Target, a YdaS family helix-turn-helix protein from Terasakiella (possibly one domain of it): MNDHLKEQAQQALKKALEPRGMKAAVSRAVGITIAAVSKWPVCPDEHVATVENVTGVSRQVLRPDLAEIFGKPPSAAE

Starting binder, a 123-residue nanobody: QVQLVETGGGLVQAGGSLRLSCAASGSTSSIYTMGWFRQAPGKEREFVATINWRRGITYYADSVKGRFTISRDNGKNMVYLQMHSLKPEDTAIYYCAATAPLLSNPFEPYRYWGQGTQVTVSS

Computed backbone of the complex, before any changes:
Amino acid sequence: MNDHLKEQAQQALKKALEPRGMKAAVSRAVGITIAAVSKWPVCPDEHVATVENVTGVSRQVLRPDLAEIFGKPPSAAE
Amino acid sequence: QVQLVETGGGLVQAGGSLRLSCAASGSTSSIYTMGWFRQAPGKEREFVATINWRRGITYYADSVKGRFTISRDNGKNMVYLQMHSLKPEDTAIYYCAATAPLLSNPFEPYRYWGQGTQVTVSS
Repeated sequence: MNDHLKEQAQQALKKALEPRGMKAAVSRAVGITIAAVSKWPVCPDEHVATVENVTGVSRQVLRPDLAEIFGKPPSAAE
Repeated sequence: QVQLVETGGGLVQAGGSLRLSCAASGSTSSIYTMGWFRQAPGKEREFVATINWRRGITYYADSVKGRFTISRDNGKNMVYLQMHSLKPEDTAIYYCAATAPLLSNPFEPYRYWGQGTQVTVSS
């Protein structure tokens, strides 16, 4: 992952978790501590679907470095 | 682009109820998830509830769980926040927000925001 995509992934996760209470909701949904969630440098591969569901931020935004692997995101029309 | 308009705010006594509505218009096929957030003066913006637009899966902040219900009507492009057992601590401006599924700005993942509706809970 190049430095620009890493920075984008870091900022997307930071912004997704920034509202008060969001880390706690992600922590409960993923099944780990809030402290563990707070230490994530980017959204982990194995949790990206869950974080997307809780925060509403798509996996392609959370992990732009993996967007080709994820493929086209579902739209409101899906 | 999408426009979001919140309605339903107001003044209510502690223990009371309110229902907030958020109407989405414009390019609504680009909406992925809708959410409610709130901000009291001098405090950080707080997550309240989210609902996945297509699947209807909901998540709530601990501070509102059991008292608030988020729901949607995709046919009318509406999202609701039903609030019960309101407390003075719920006093805030409530914002409706929406995400899109494609990367547009990693610094603002909730791309669309309403202007907010004031909820004031007096004791």

The site covers helical and loop residues in the target's Q8–R28 and E52–V61 stretches, along with its G71–E78 tail. The nanobody's framework lies against target P19–R28, CDR2 meets target N53, V54 and the tail, and CDR1 and CDR3 flank the target's T55–S58 segment. Numbering is sequential along each chain and follows no antibody scheme. All structures and outcomes here are computed, and nothing has been measured in a lab.

P101L with Y110R, both in CDR3, is predicted to weaken binding sharply. In the starting design, P101 rests on target P73 and its backbone hydrogen-bonds to target S58, while Y110 bonds to the backbone of target T55. The variant has no reliable docked model. Losing proline's rigidity or exchanging a ring for a charge could each be responsible.

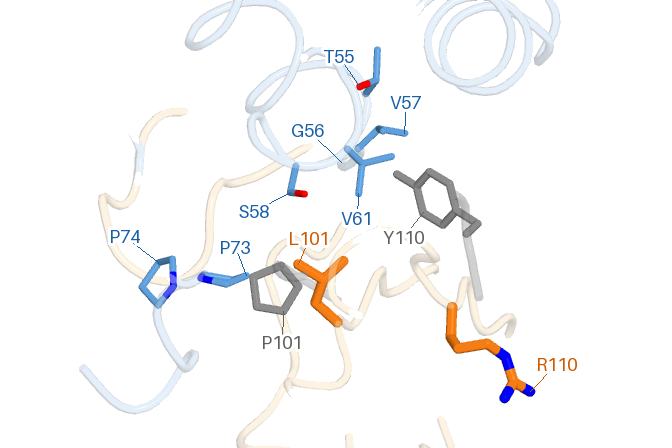
P101L and Y110R near target T55–S58, V61, P73 and P74, with old side chains gray, new ones orange and target residues blue. In every panel, a dashed line is a polar contact in that particular model; a bond that most other predictions lack is treated as absent in the text.

T28L in CDR1 leaves predicted affinity about the same. Threonine only grazes target A76, and leucine grazes A76 and A77, so the added hydrophobic bulk seems to find little to cover. Binder R54 loses its contact with target E78. The starting design remains the running best.

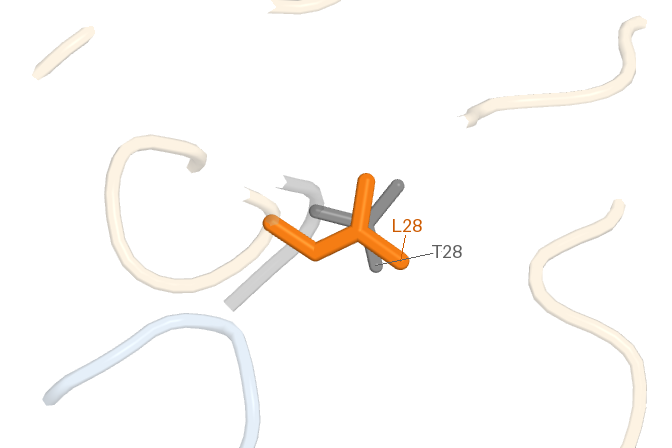
T28L, with no target residue close enough to be drawn.

With P109D in CDR3, predicted affinity decreases steeply. Proline sits against target K15 and V57, whereas the aspartate variant cannot be placed with confidence. A nearby lysine might seem to invite an acid, but this spot probably favors nonpolar contact with the valine and the lysine's carbon chain.

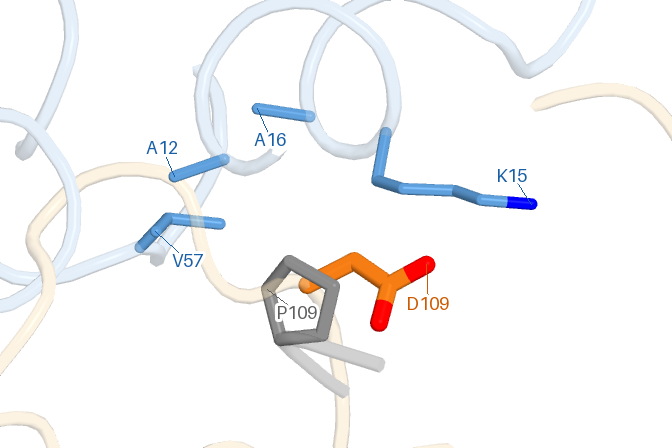
P109D laid onto the earlier design's pose, beside target A12, K15, A16 and V57.

Y32N in CDR1 ranks worse. Tyrosine hydrogen-bonds to target E52 and lies against E52, S58 and P74. Asparagine can also donate a hydrogen bond, but it probably lacks the reach and flat surface to serve here, and the modelled complex becomes uncertain.

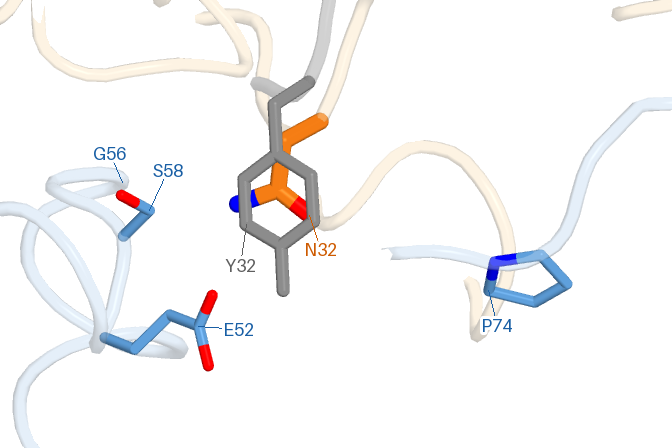
Y32N with target E52, G56, S58 and P74.

Y59S in CDR2 is predicted to strengthen binding. Tyrosine leans on target N53 and V54. Serine keeps the V54 contact, and binder I57 now reaches N53, which suggests that removing the ring lets CDR2 settle more comfortably. This variant becomes the running best.

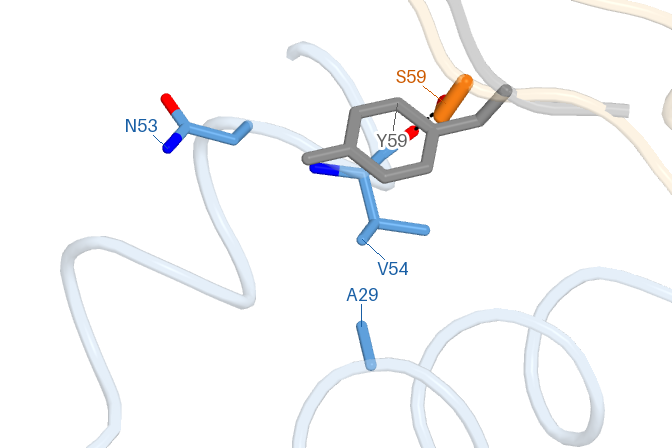
Y59S with target A29, N53 and V54.

F107Q with Y110I, both in CDR3, ranks far worse than the running best. F107 lies against target Q11, and Y110 supplies the hydrogen bond to the target's T55 backbone, which an isoleucine side chain cannot make. Both aromatic rings go at once and no dependable pose emerges, so their shares of the loss are unknown.

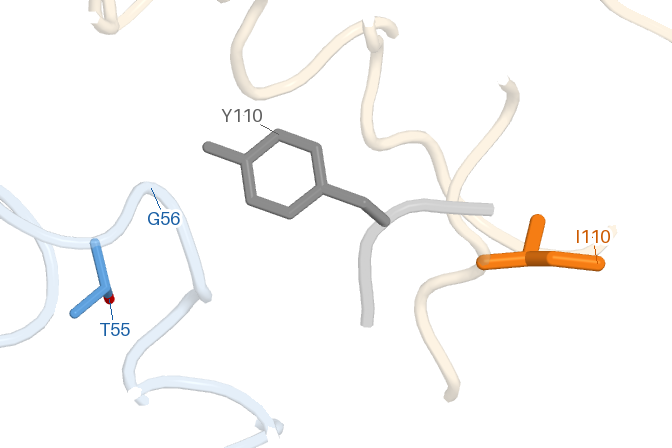
Y110I laid onto the earlier design's pose, next to target T55 and G56.

Predicted affinity decreases with S59G. Serine contacts target V54, but glycine only brushes target N53, and binder T99 loses its hydrogen bond to the backbone of target G56. Although serine improves on tyrosine, some side chain appears useful here, and glycine may also loosen the strand.

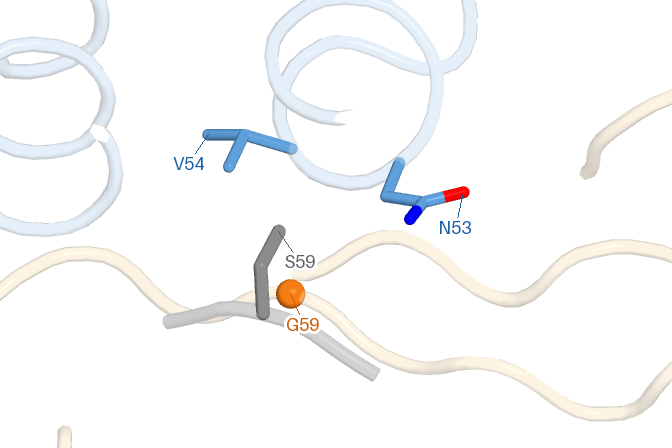
S59G with target N53 and V54.

W53L in CDR2 is predicted to weaken binding. Tryptophan reaches A76 in the target's tail, while the smaller leucine makes no lasting contact. Binder Y110 gains contact with target T55, but binder Y32 leaves target S58 and binder T33 loses its bond to the target's G56 backbone. The large ring may help position its neighbors as well as meet the tail.

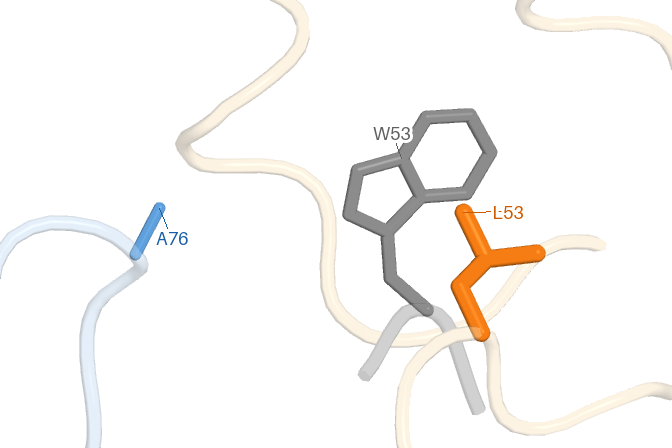
W53L with target A76.

L102W in CDR3 brings a large increase in predicted affinity. Both side chains rest on target P73, so the contact partners alone do not explain the gain. A broad aromatic face stacks well against a proline ring and plausibly covers it better than leucine does. The running best now carries Y59S and L102W.

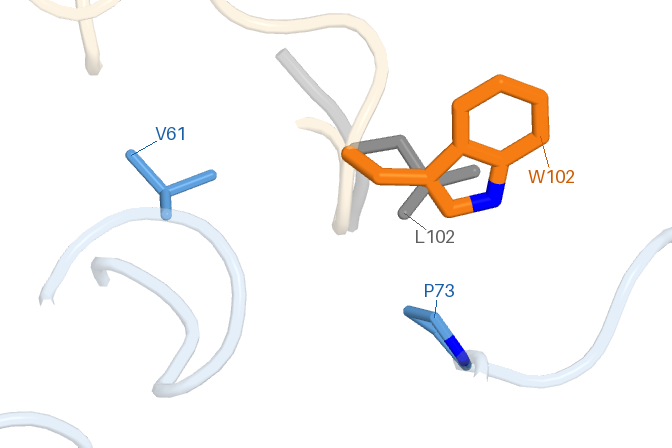
L102W with target V61 and P73.

R55G in CDR2 ranks worse. The arginine sits near target R59, an apparently unfavorable pairing of positive charges, yet removing it does not help. Glycine has no persistent target contact, and binder S59 loses a hydrogen bond it makes to the target's V54 backbone in the running best. A more flexible CDR2 is one possible cause.

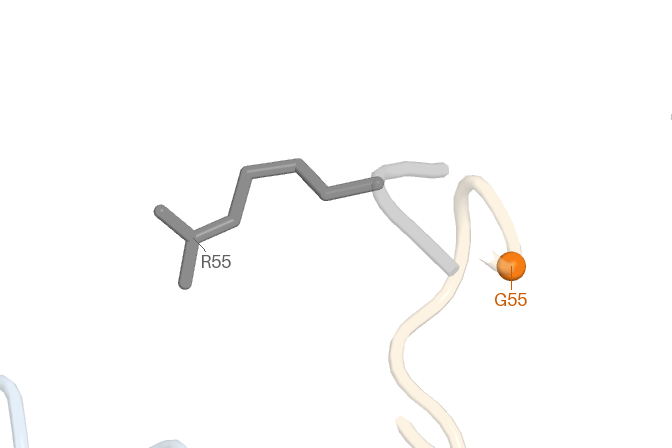
R55G with the old binder laid onto the new pose, and no target residue near enough to draw.

Y32W is predicted to weaken binding greatly. Tryptophan keeps tyrosine's hydrogen bond to target E52 and its contacts with E52 and S58, and also reaches target P73 and P74. Binder F37 and Y110 gain contact with target M22 and T55, respectively. However, the hydrogen bonds from binder T33, S59 and P101 to target G56, V54 and S58 all disappear. The bigger ring seems to shift the binder out of register with this segment, and the extra packing does not compensate.

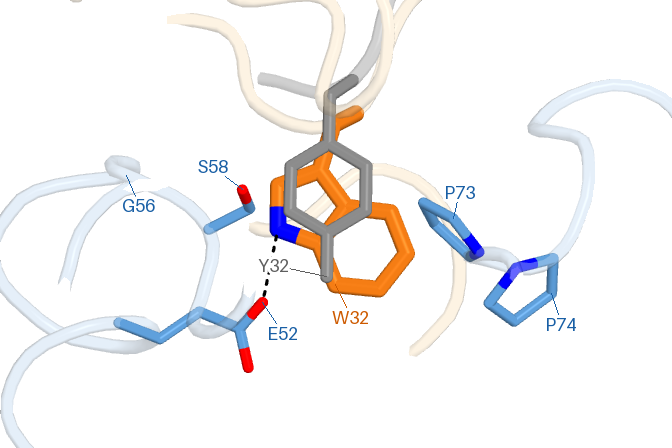
Y32W with target E52, G56, S58, P73 and P74.

S29T in CDR1 makes no appreciable difference to the ranking. Serine lightly touches target A76 in the running best, and threonine rests against A77. An extra methyl beside the end of the tail appears to matter little, and the mutation is not kept.

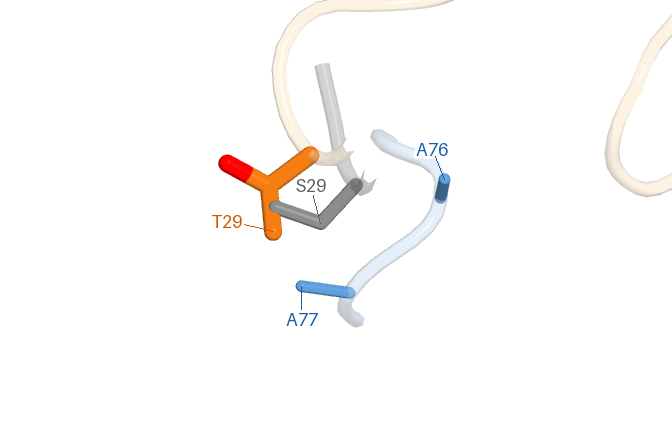
S29T with target A76 and A77.

Predicted affinity decreases heavily with T50Y in CDR2. Threonine hydrogen-bonds to the backbone of target V54, so it sits close to the target's surface. The tyrosine variant gives no trustworthy complex, probably because a long, rigid ring cannot fit in that space.

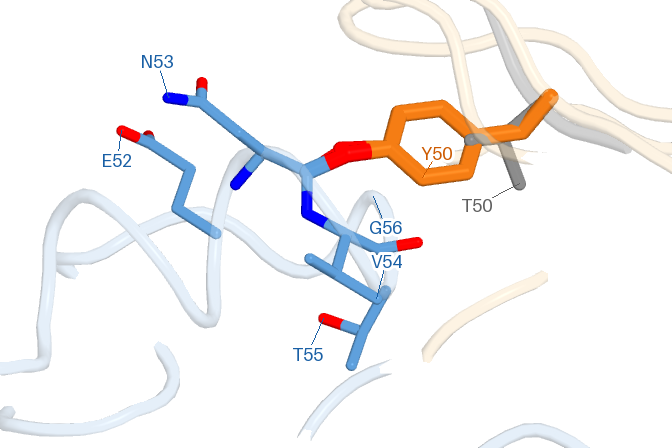
T50Y with target E52, N53, V54, T55 and G56.

S104F with Y110D, both in CDR3, ranks much worse. S104 makes only glancing contact with target V61, and Y110 bonds to the target's T55 backbone. With both replaced, the binder's placement is uncertain. Phenylalanine may crowd the loop, or aspartate may be a poor partner for backbone carbonyls, but this variant cannot separate the effects.

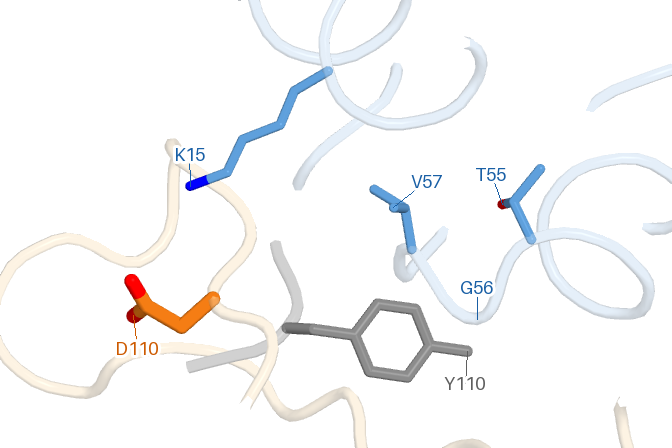
Y110D with target K15, T55, G56 and V57.

S59L in CDR2 with A100I in CDR3 is predicted to weaken binding severely. S59 touches target V54 and bonds to its backbone, while A100 just skims target V61. The model finds no convincing pose for the pair. Leucine gives up the hydroxyl and both mutations add bulk, though the starting tyrosine shows that position 59 can hold a large residue.

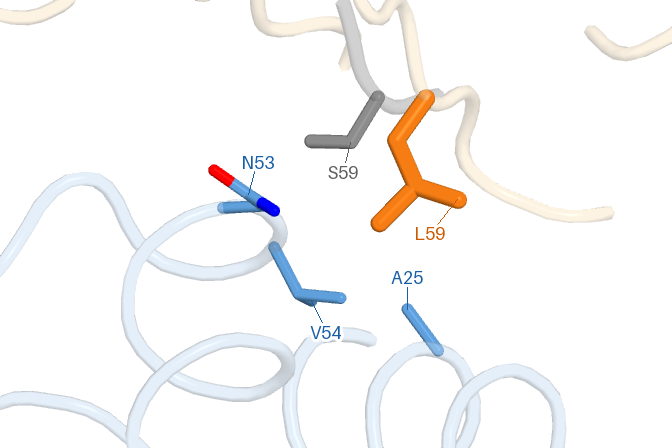
S59L with target A25, N53 and V54.

T50L in CDR2 with P109V in CDR3 ranks better. L50 trades threonine's hydrogen bond to target V54 for packing against target T55. V109 keeps proline's contacts with target K15 and V57 and adds A12. Elsewhere, binder T99 gains contact with target G56, W102 reaches target K72, and Y110 bonds to the target's A16 backbone. Moderately sized nonpolar side chains may explain the contrast with T50Y and P109D, but neither mutation can be credited alone. Both join the running best.

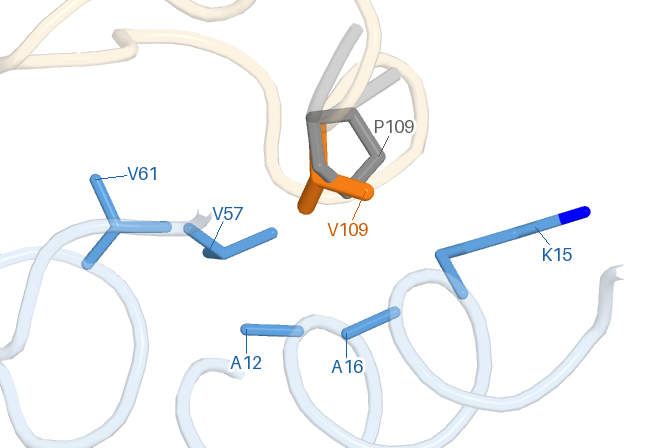
P109V with target A12, K15, A16, V57 and V61.

The best design overall carries T50L, Y59S, L102W and P109V. It ranks far better than the start, and its interface is predicted with confidence.

Final binder: QVQLVETGGGLVQAGGSLRLSCAASGSTSSIYTMGWFRQAPGKEREFVALINWRRGITSYADSVKGRFTISRDNGKNMVYLQMHSLKPEDTAIYYCAATAPWLSNPFEVYRYWGQGTQVTVSS

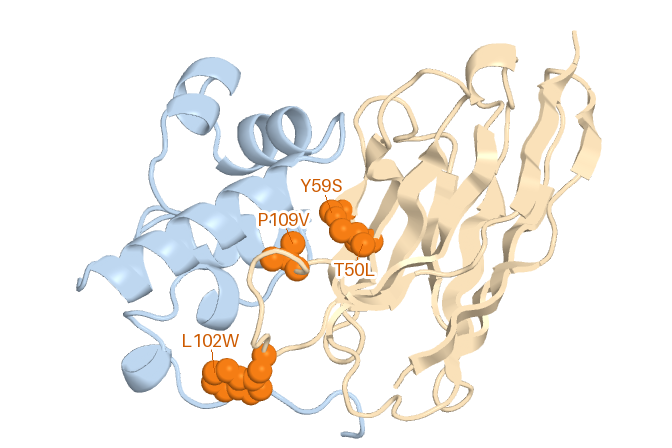
The whole final complex, with the target pale blue, the binder pale orange and side chains that differ from the start as orange spheres.

The predictions favor a binder that reads the target's V54–S58 segment through hydrogen bonds: binder S59 to the V54 backbone, Y110 to the T55 backbone, T33 and T99 to the G56 backbone, and the backbone of P101 to S58. Position 59 does best with a small hydroxyl side chain. Position 32 prefers tyrosine, facing target E52, over both asparagine and tryptophan. Every variant replacing Y110 fares badly, though each includes a second mutation.

Around that core, the predictions favor tryptophan at binder position 102 against target P73, the largest gain from one mutation, and tryptophan at 53 against target A76. Leucine at 50 and valine at 109 work as a pair, covering target T55 and the A12, K15 and V57 patch. Binder R55 is worth keeping and forms a salt bridge with target E52 in the final model. Binder R45, F47 and D62 hold the framework against target R20 to R28, although no variant tests them.

The changes to avoid are an acid at binder position 109, tyrosine at 50, glycine at 55 or 59, and added bulk that gains packing at the expense of the central hydrogen bonds. The mutations tried at binder positions 28 and 29, beside the target's tail, offer little either way.